Designing a minibinder against a CdiI immunity protein

The target is a CdiI immunity protein domain-containing protein from Micrococcales.

Target sequence: MSDFTYQGPADIDRAIGYFVGLDDSEKDALAVIEFDGVIDELQAEYEKASADPAYRPTDDFLVRLGDYLGMAGDSATA

Starting binder sequence: SMSNAEVIARLRRNIRKIIEIIVLLRKLIEPLRAAGGPDDPSVRSLEENVPKALRILDILRAKLQRYLNQ

Structure prediction before any mutation:
């Protein structure tokens, strides 16, 4: 499937369903599920950085966050 | 299948969540930038996520607007 072509109300429901996680098989359930997870992780990182001037997020966290938001944006376009 | 109202509600919820992510990114960047400066690698990495999150927000708002215009 190259482009999602808008055809009417049923296509909107399908596109929004795909994007907002109505169909887990398309996946990126990660895009939907990880919004809550990303919020929790960012809050935890903020609290650690606020408590300790020497704290730095791990490279694993930084890579996962960037990959997640990039993939979520690509899924939202589809 | 989901009703039109339920779809709109989910879009609004996800818009709020992505806005919260943007707020938290800025809040996390502030102390890291203060301690390590603008060239700190963690700061650079986190700052790259702001335009990614803004892209998601723009897409979600455009989809919501299309639903509301029907």

All structures here are generated by modelling, and their effects on binding are predicted rather than measured.

How does the binder mutation L11F compare with the starting design? It is predicted to match it, and is not kept. L11, in the binder's first helix, rests against target V20. With phenylalanine there, the binder shifts and the ring finds no lasting partner, so this particular contact seems dispensable.

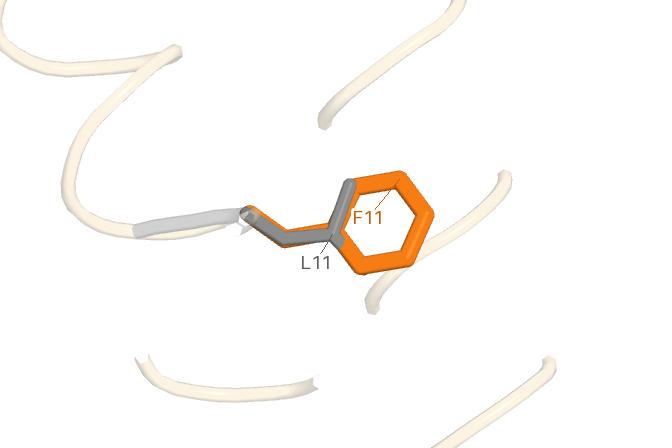
L11F, with the old binder laid onto the new pose and no target residue near enough to draw; close-ups show old side chains in gray, new ones in orange and target residues in blue. These views use one predicted model apiece and draw its polar contacts as dashes; the description keeps to bonds found in a majority of the models.

How does V7L/L24F/L32Q look for binding? Very poor: predicted binding falls far below the starting design's. In the first helix, V7 has no steady contact, L24 lies against target I39, L42 and Q43, and L32 against target A49, R56 and P57. The candidate cannot be placed on the target with confidence. Added bulk at 24 or polarity at 32 could disturb that packing, but the mutations cannot be judged separately.

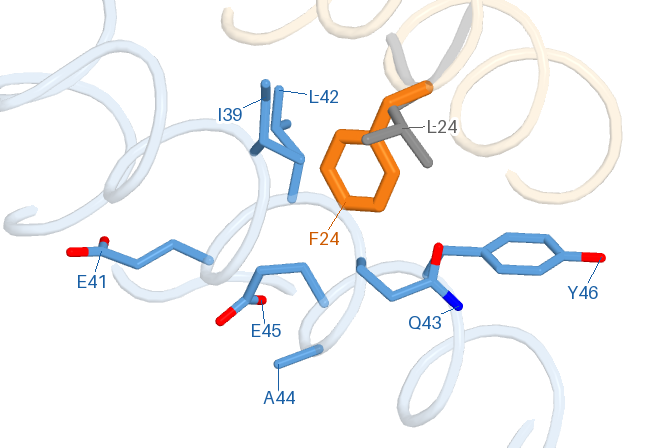
L24F laid onto the earlier pose, near target I39, L42, Q43 and Y46.

Would the L46Q candidate outcompete the starting design for the target? No, it is predicted to lose by a wide margin. L46, in the binder's second helix, touches target L62, and with glutamine no reliable binding pose emerges. The sizes are similar, so the likely trouble is a polar amide in a hydrophobic spot that offers it no hydrogen bonds.

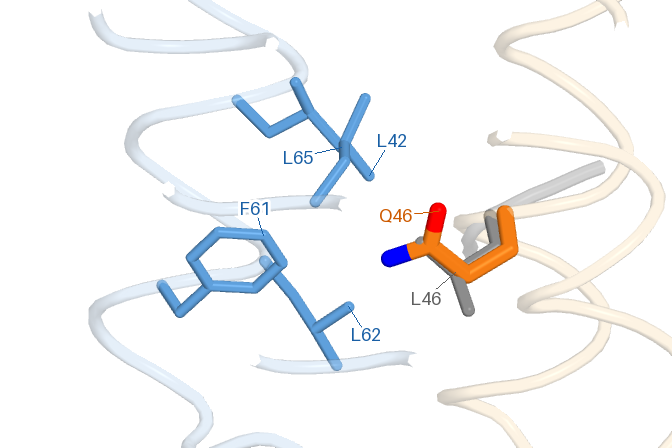
L46Q laid onto the earlier pose, near target L42, F61, L62 and L65.

Is L32F an upgrade? No, the prediction is probably a downgrade. The binder's F32 meets the same target residues as the leucine, A49, R56 and P57, but the pose moves. The contacts alone do not explain a loss, though the ring may be harder to accommodate.

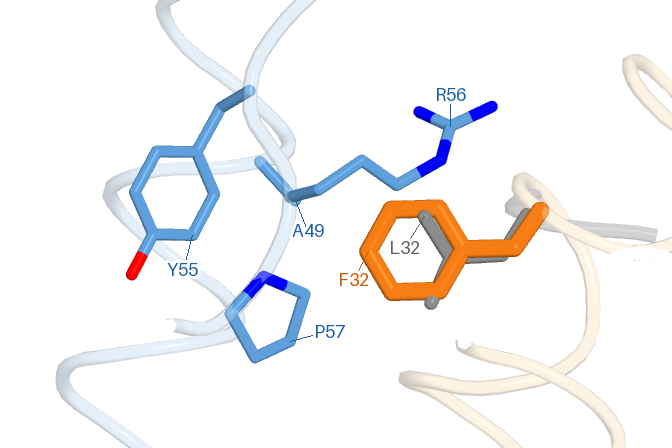
L32F beside target A49, Y55, R56 and P57, with the old binder laid onto the new pose.

Does the Y67L candidate bind less well than the starting design? No, it is predicted to bind better, and becomes the best design so far. Y67, late in the second helix, has no stable partner, whereas leucine settles against G21 and L22 in a target loop. The pose adjusts and the binder's N-terminal end engages too: M2 meets target A31, while N4 hydrogen bonds to target K27 and V7 leans on it. A compact hydrophobic side chain seems to let this end of the binder seat more fully.

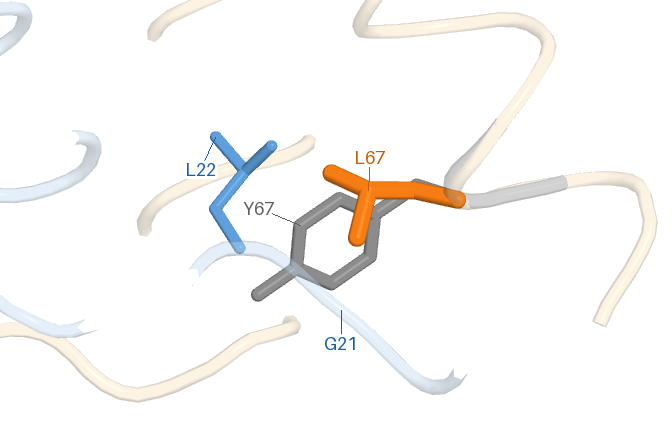
Y67L beside target G21 and L22, with the old binder laid onto the new pose.

How is binding affected by adding K52M? Positively, in the prediction, so it is carried forward with Y67L. In the second helix, K52 hydrogen bonds to the backbone of target G66 and lies along target L69. Methionine keeps only the L69 contact, and the binder's R55 also lets go of target G73 and D74. Since the candidate improves despite these losses, an uncharged, flexible side chain probably suits the surface around L69 better than lysine.

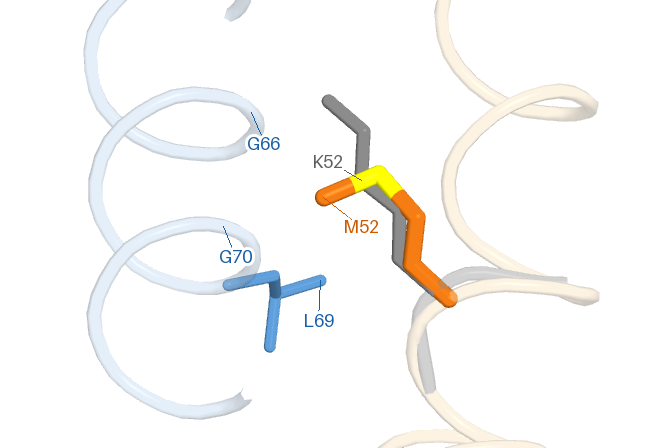
K52M beside target G66, L69 and G70.

How does V7T compare with the best design so far? It is predicted to underperform it badly. The binder's V7 now rests on target K27, a contact threonine does not hold. The pose shifts, M2 and R10 come away from target A31, and K63 loses its salt bridge to target E26. Threonine has nearly the shape of valine, which suggests that the nonpolar surface is what matters.

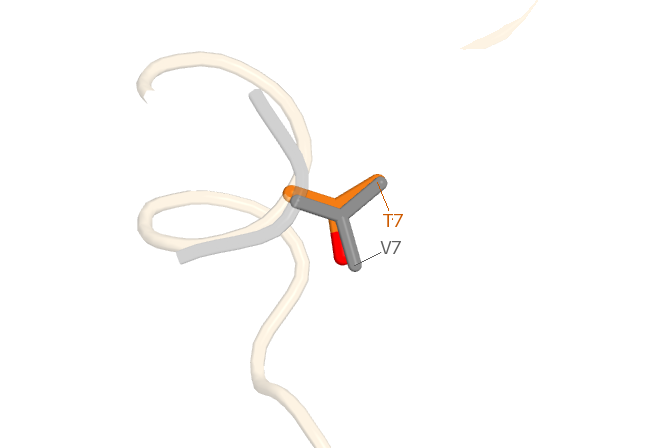
V7T, with the old binder laid onto the new pose and no target residue close enough to draw.

How does L67Q look for binding? Poor, with a large predicted drop. Glutamine gives up the leucine's hold on target G21 and L22, and the binder moves. Its L54 picks up target F4, but K63 leaves target L22 and E26, and R66 loses its hydrogen bond to the G21 backbone. As neither tyrosine nor glutamine engages this loop, position 67 appears to need both hydrophobicity and a suitable shape.

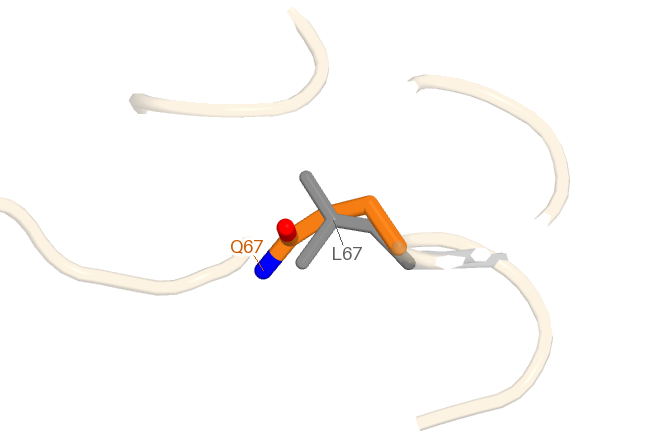
L67Q, with the old binder laid onto the new pose and no target residue within drawing range.

Would the R13E/I19T/D58E candidate outcompete the best design so far? Yes, it is predicted to, and all three mutations are kept. R13, in the first helix, forms salt bridges with target E34 and D36, which glutamate cannot do, while the binder's K17 gains one with E34. Positions 19 and 58 have no steady target contact before or after. K17 may partly compensate for the arginine, but the contacts do not account for the gain, and no single mutation can be credited.

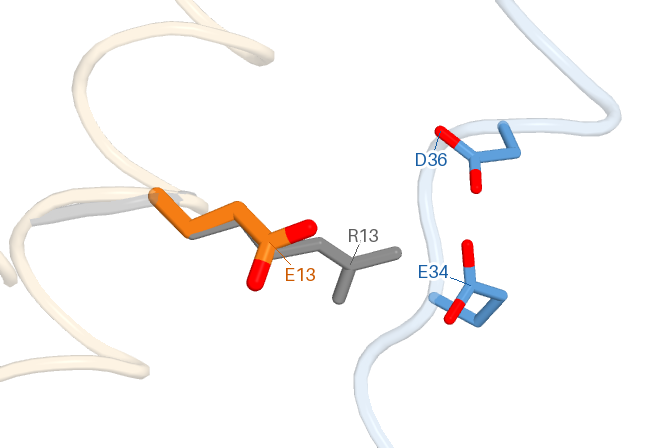
R13E near target E34 and D36.

Is K27M an upgrade? No, more of a predicted sidegrade, so the lysine stays. At binder position 27, in the first helix, both side chains lie against target Y46. The aromatic ring probably uses the lysine's carbon chain rather than its charge, and methionine offers a similar surface.

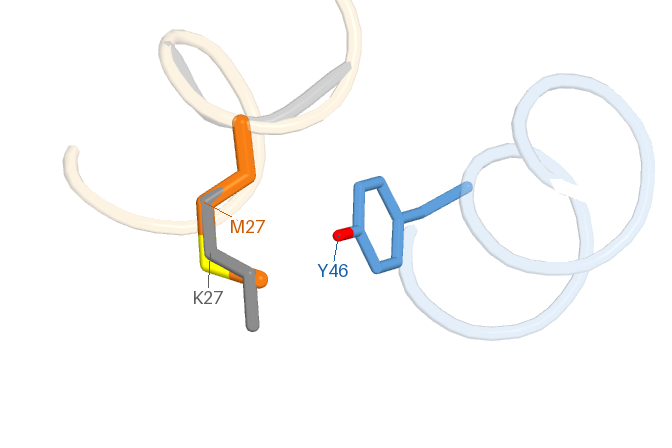
K27M beside target Y46.

Does the R66Q candidate bind less well than the best design so far? Yes, much less well in the prediction. R66, near the end of the second helix, rests on target G21, hydrogen bonds to its backbone and forms a salt bridge with target E26. Glutamine only grazes G21 and L22. The binder's S1 also loses its hydrogen bond to target D24, although D40 gains packing against target R56. Arginine's reach and positive charge seem to be what secure this site.

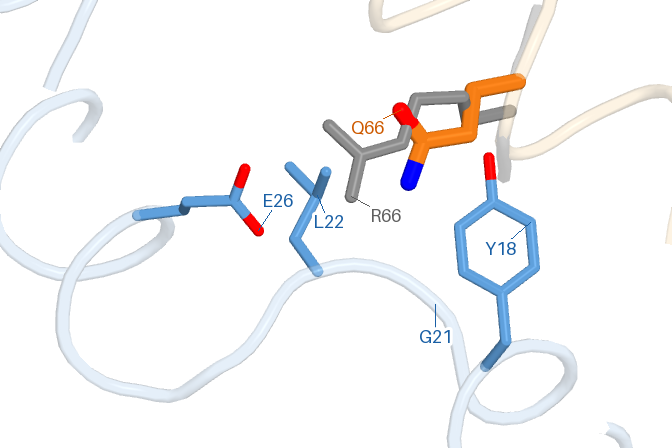
R66Q near target Y18, G21, L22 and E26.

How is binding affected by L24F/K27D/L28F? Very negatively, according to the model. Along the first helix, F24 keeps target L42 and gains Y46 but leaves I39 and Q43. D27 loses the lysine's contact with Y46, while F28 adds target A49 and P57 to the leucine's E45. Elsewhere, the binder's K17, L25 and Q70 lose target E34, L42 and V20, respectively. The rings may displace neighboring contacts, or the short, charged aspartate may suit Y46 poorly; this candidate cannot separate those explanations.

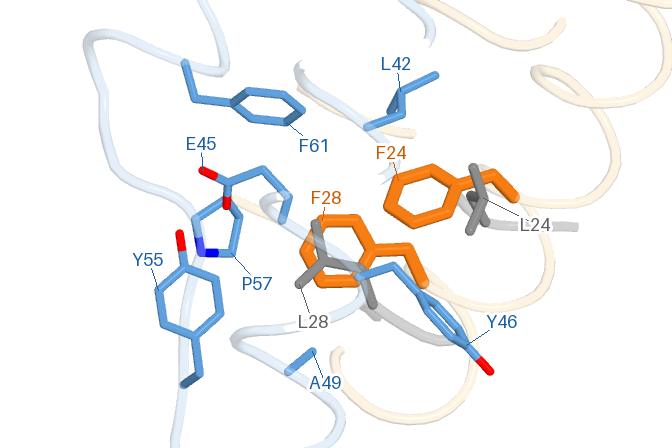
L24F and L28F among target L42, E45, Y46, A49 and P57.

How does I21Y compare with the best design so far? It is predicted to fall far short. I21, midway along the first helix, nestles among target F35, V38, I39 and L42. With tyrosine, the model finds no convincing way to dock the binder. This hydrophobic site probably lacks room for a large ring tipped with a hydroxyl.

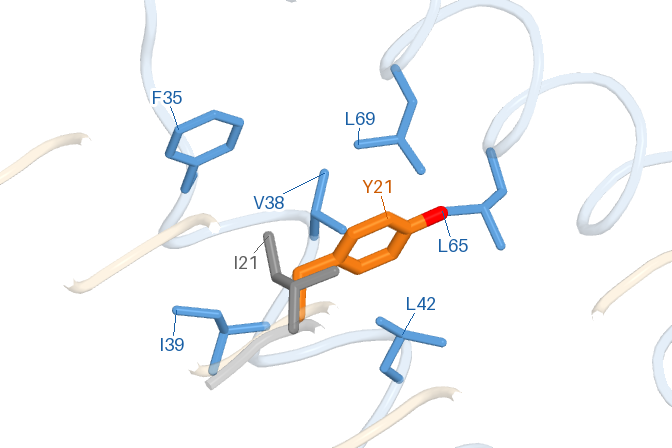
I21Y laid onto the earlier pose, among target F35, V38, I39, L42, L65 and L69.

How does R55K look for binding? Unremarkable: predicted binding is about the same, and the mutation is not kept. R55, in the second helix, no longer holds the target steadily, and neither does lysine. The salt bridge from binder K17 to target E34 disappears at little apparent cost. A conservative swap at a disengaged position has little to disturb.

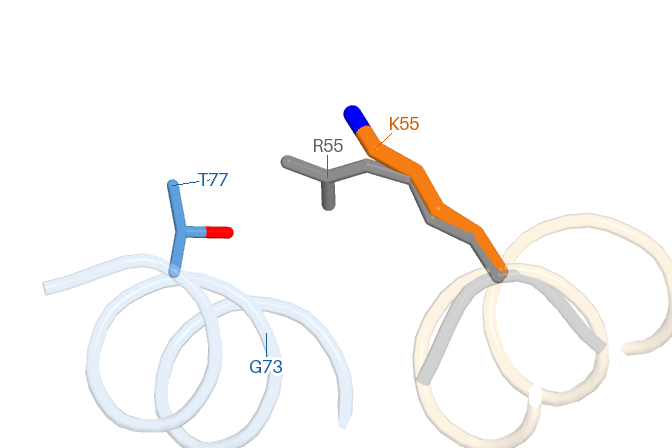
R55K near target G73 and T77.

Would the I18F candidate outcompete the best design so far? No, it is expected to lose heavily. I18, in the first helix, touches target F35, whereas phenylalanine reaches target Y68, L69 and A72 in a shifted pose. Binder P31, A35 and D40 gain packing against target Y46, P53 and R56, but S1, M2 and N4 lose their links to target D24, A31 and K27. The ring appears to win its new contacts by prying the binder's N-terminal end away.

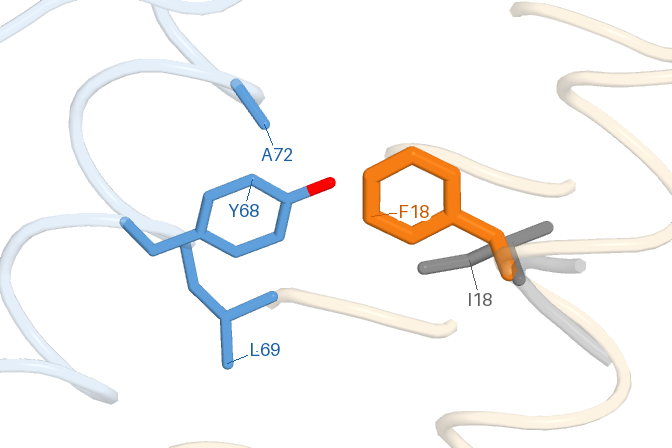
I18F beside target Y68, L69 and A72, with the old binder laid onto the new pose.

Is I18M/L32R/S45R an upgrade? No, it is a steep predicted downgrade. The mutations alter the binder's contacts with target F35 at position 18, with A49, R56 and P57 at position 32, and with L62 at position 45. No dependable pose results. Arginine at 32 could repel target R56, and at 45 it puts a long, charged side chain against a leucine, but the blame cannot be assigned to any one change.

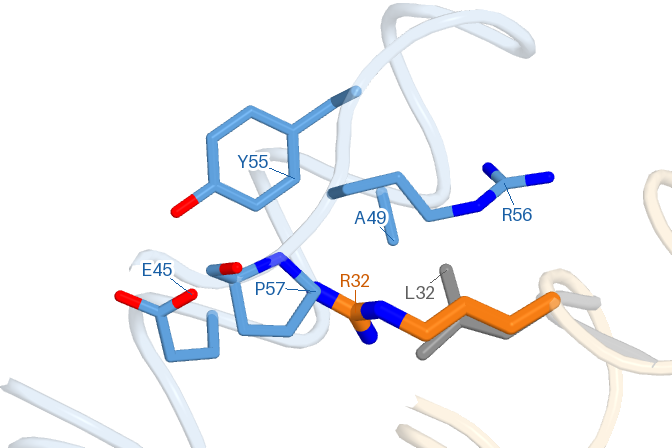
L32R laid onto the earlier pose, near target E45, A49, Y55, R56 and P57.

Does the E20D/L32K/G36K candidate bind less well than the best design so far? Yes, far less well, the model predicts. In the first helix, E20 lies against target I39, L32 covers A49, R56 and P57, and G36 just brushes R56. The candidate's placement on the target is left uncertain. Aspartate offers less reach toward I39, and both lysines bring positive charge near R56. Any of these could contribute, although every candidate that replaces L32 appears to fare worse.

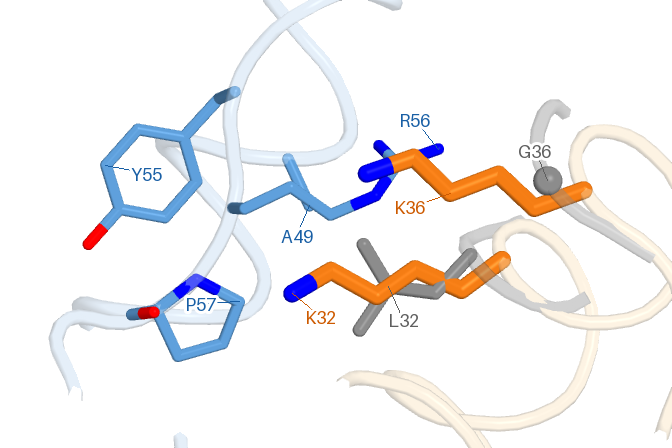
L32K and G36K laid onto the earlier pose, near target A49, Y55, R56 and P57.

The best design overall carries R13E/I19T/K52M/D58E/Y67L. It is predicted to bind far better than the starting design, and its interface is modelled with confidence.

Final binder sequence: SMSNAEVIARLRENIRKITEIIVLLRKLIEPLRAAGGPDDPSVRSLEENVPMALRILEILRAKLQRLLNQ

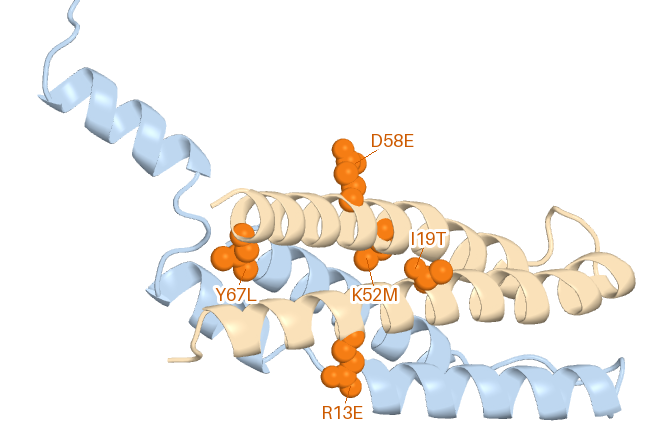
The whole final complex, with the target in pale blue, the binder in pale orange and side chains that differ from the start as orange spheres.

The predictions favor a binder that covers this target's hydrophobic surface with moderately sized, nonaromatic side chains. In the first helix, I18 and I21 serve the patch around target F35, L24 meets I39 and L42, and L32 meets A49, R56 and P57. In the second, L46 serves target L62, and methionine is preferred to lysine against L69. At the end where the binder's termini lie, the predictions favor valine at 7 against target K27, leucine at 67 against the G21 and L22 loop, and arginine at 66 to reach both the G21 backbone and E26.

They disfavor aromatic rings at binder positions 18 and 21, and probably 32, as well as polar replacements at 7, 46 and 67 and glutamine at 66. Positive charge near target R56 is suspect, though it appears only alongside other mutations. Positions 11, 27 and 55 tolerate phenylalanine, methionine and lysine, respectively. Overall, a well-fitted side chain that keeps both ends of the binder seated seems to count for more than extra bulk or keeping every salt bridge.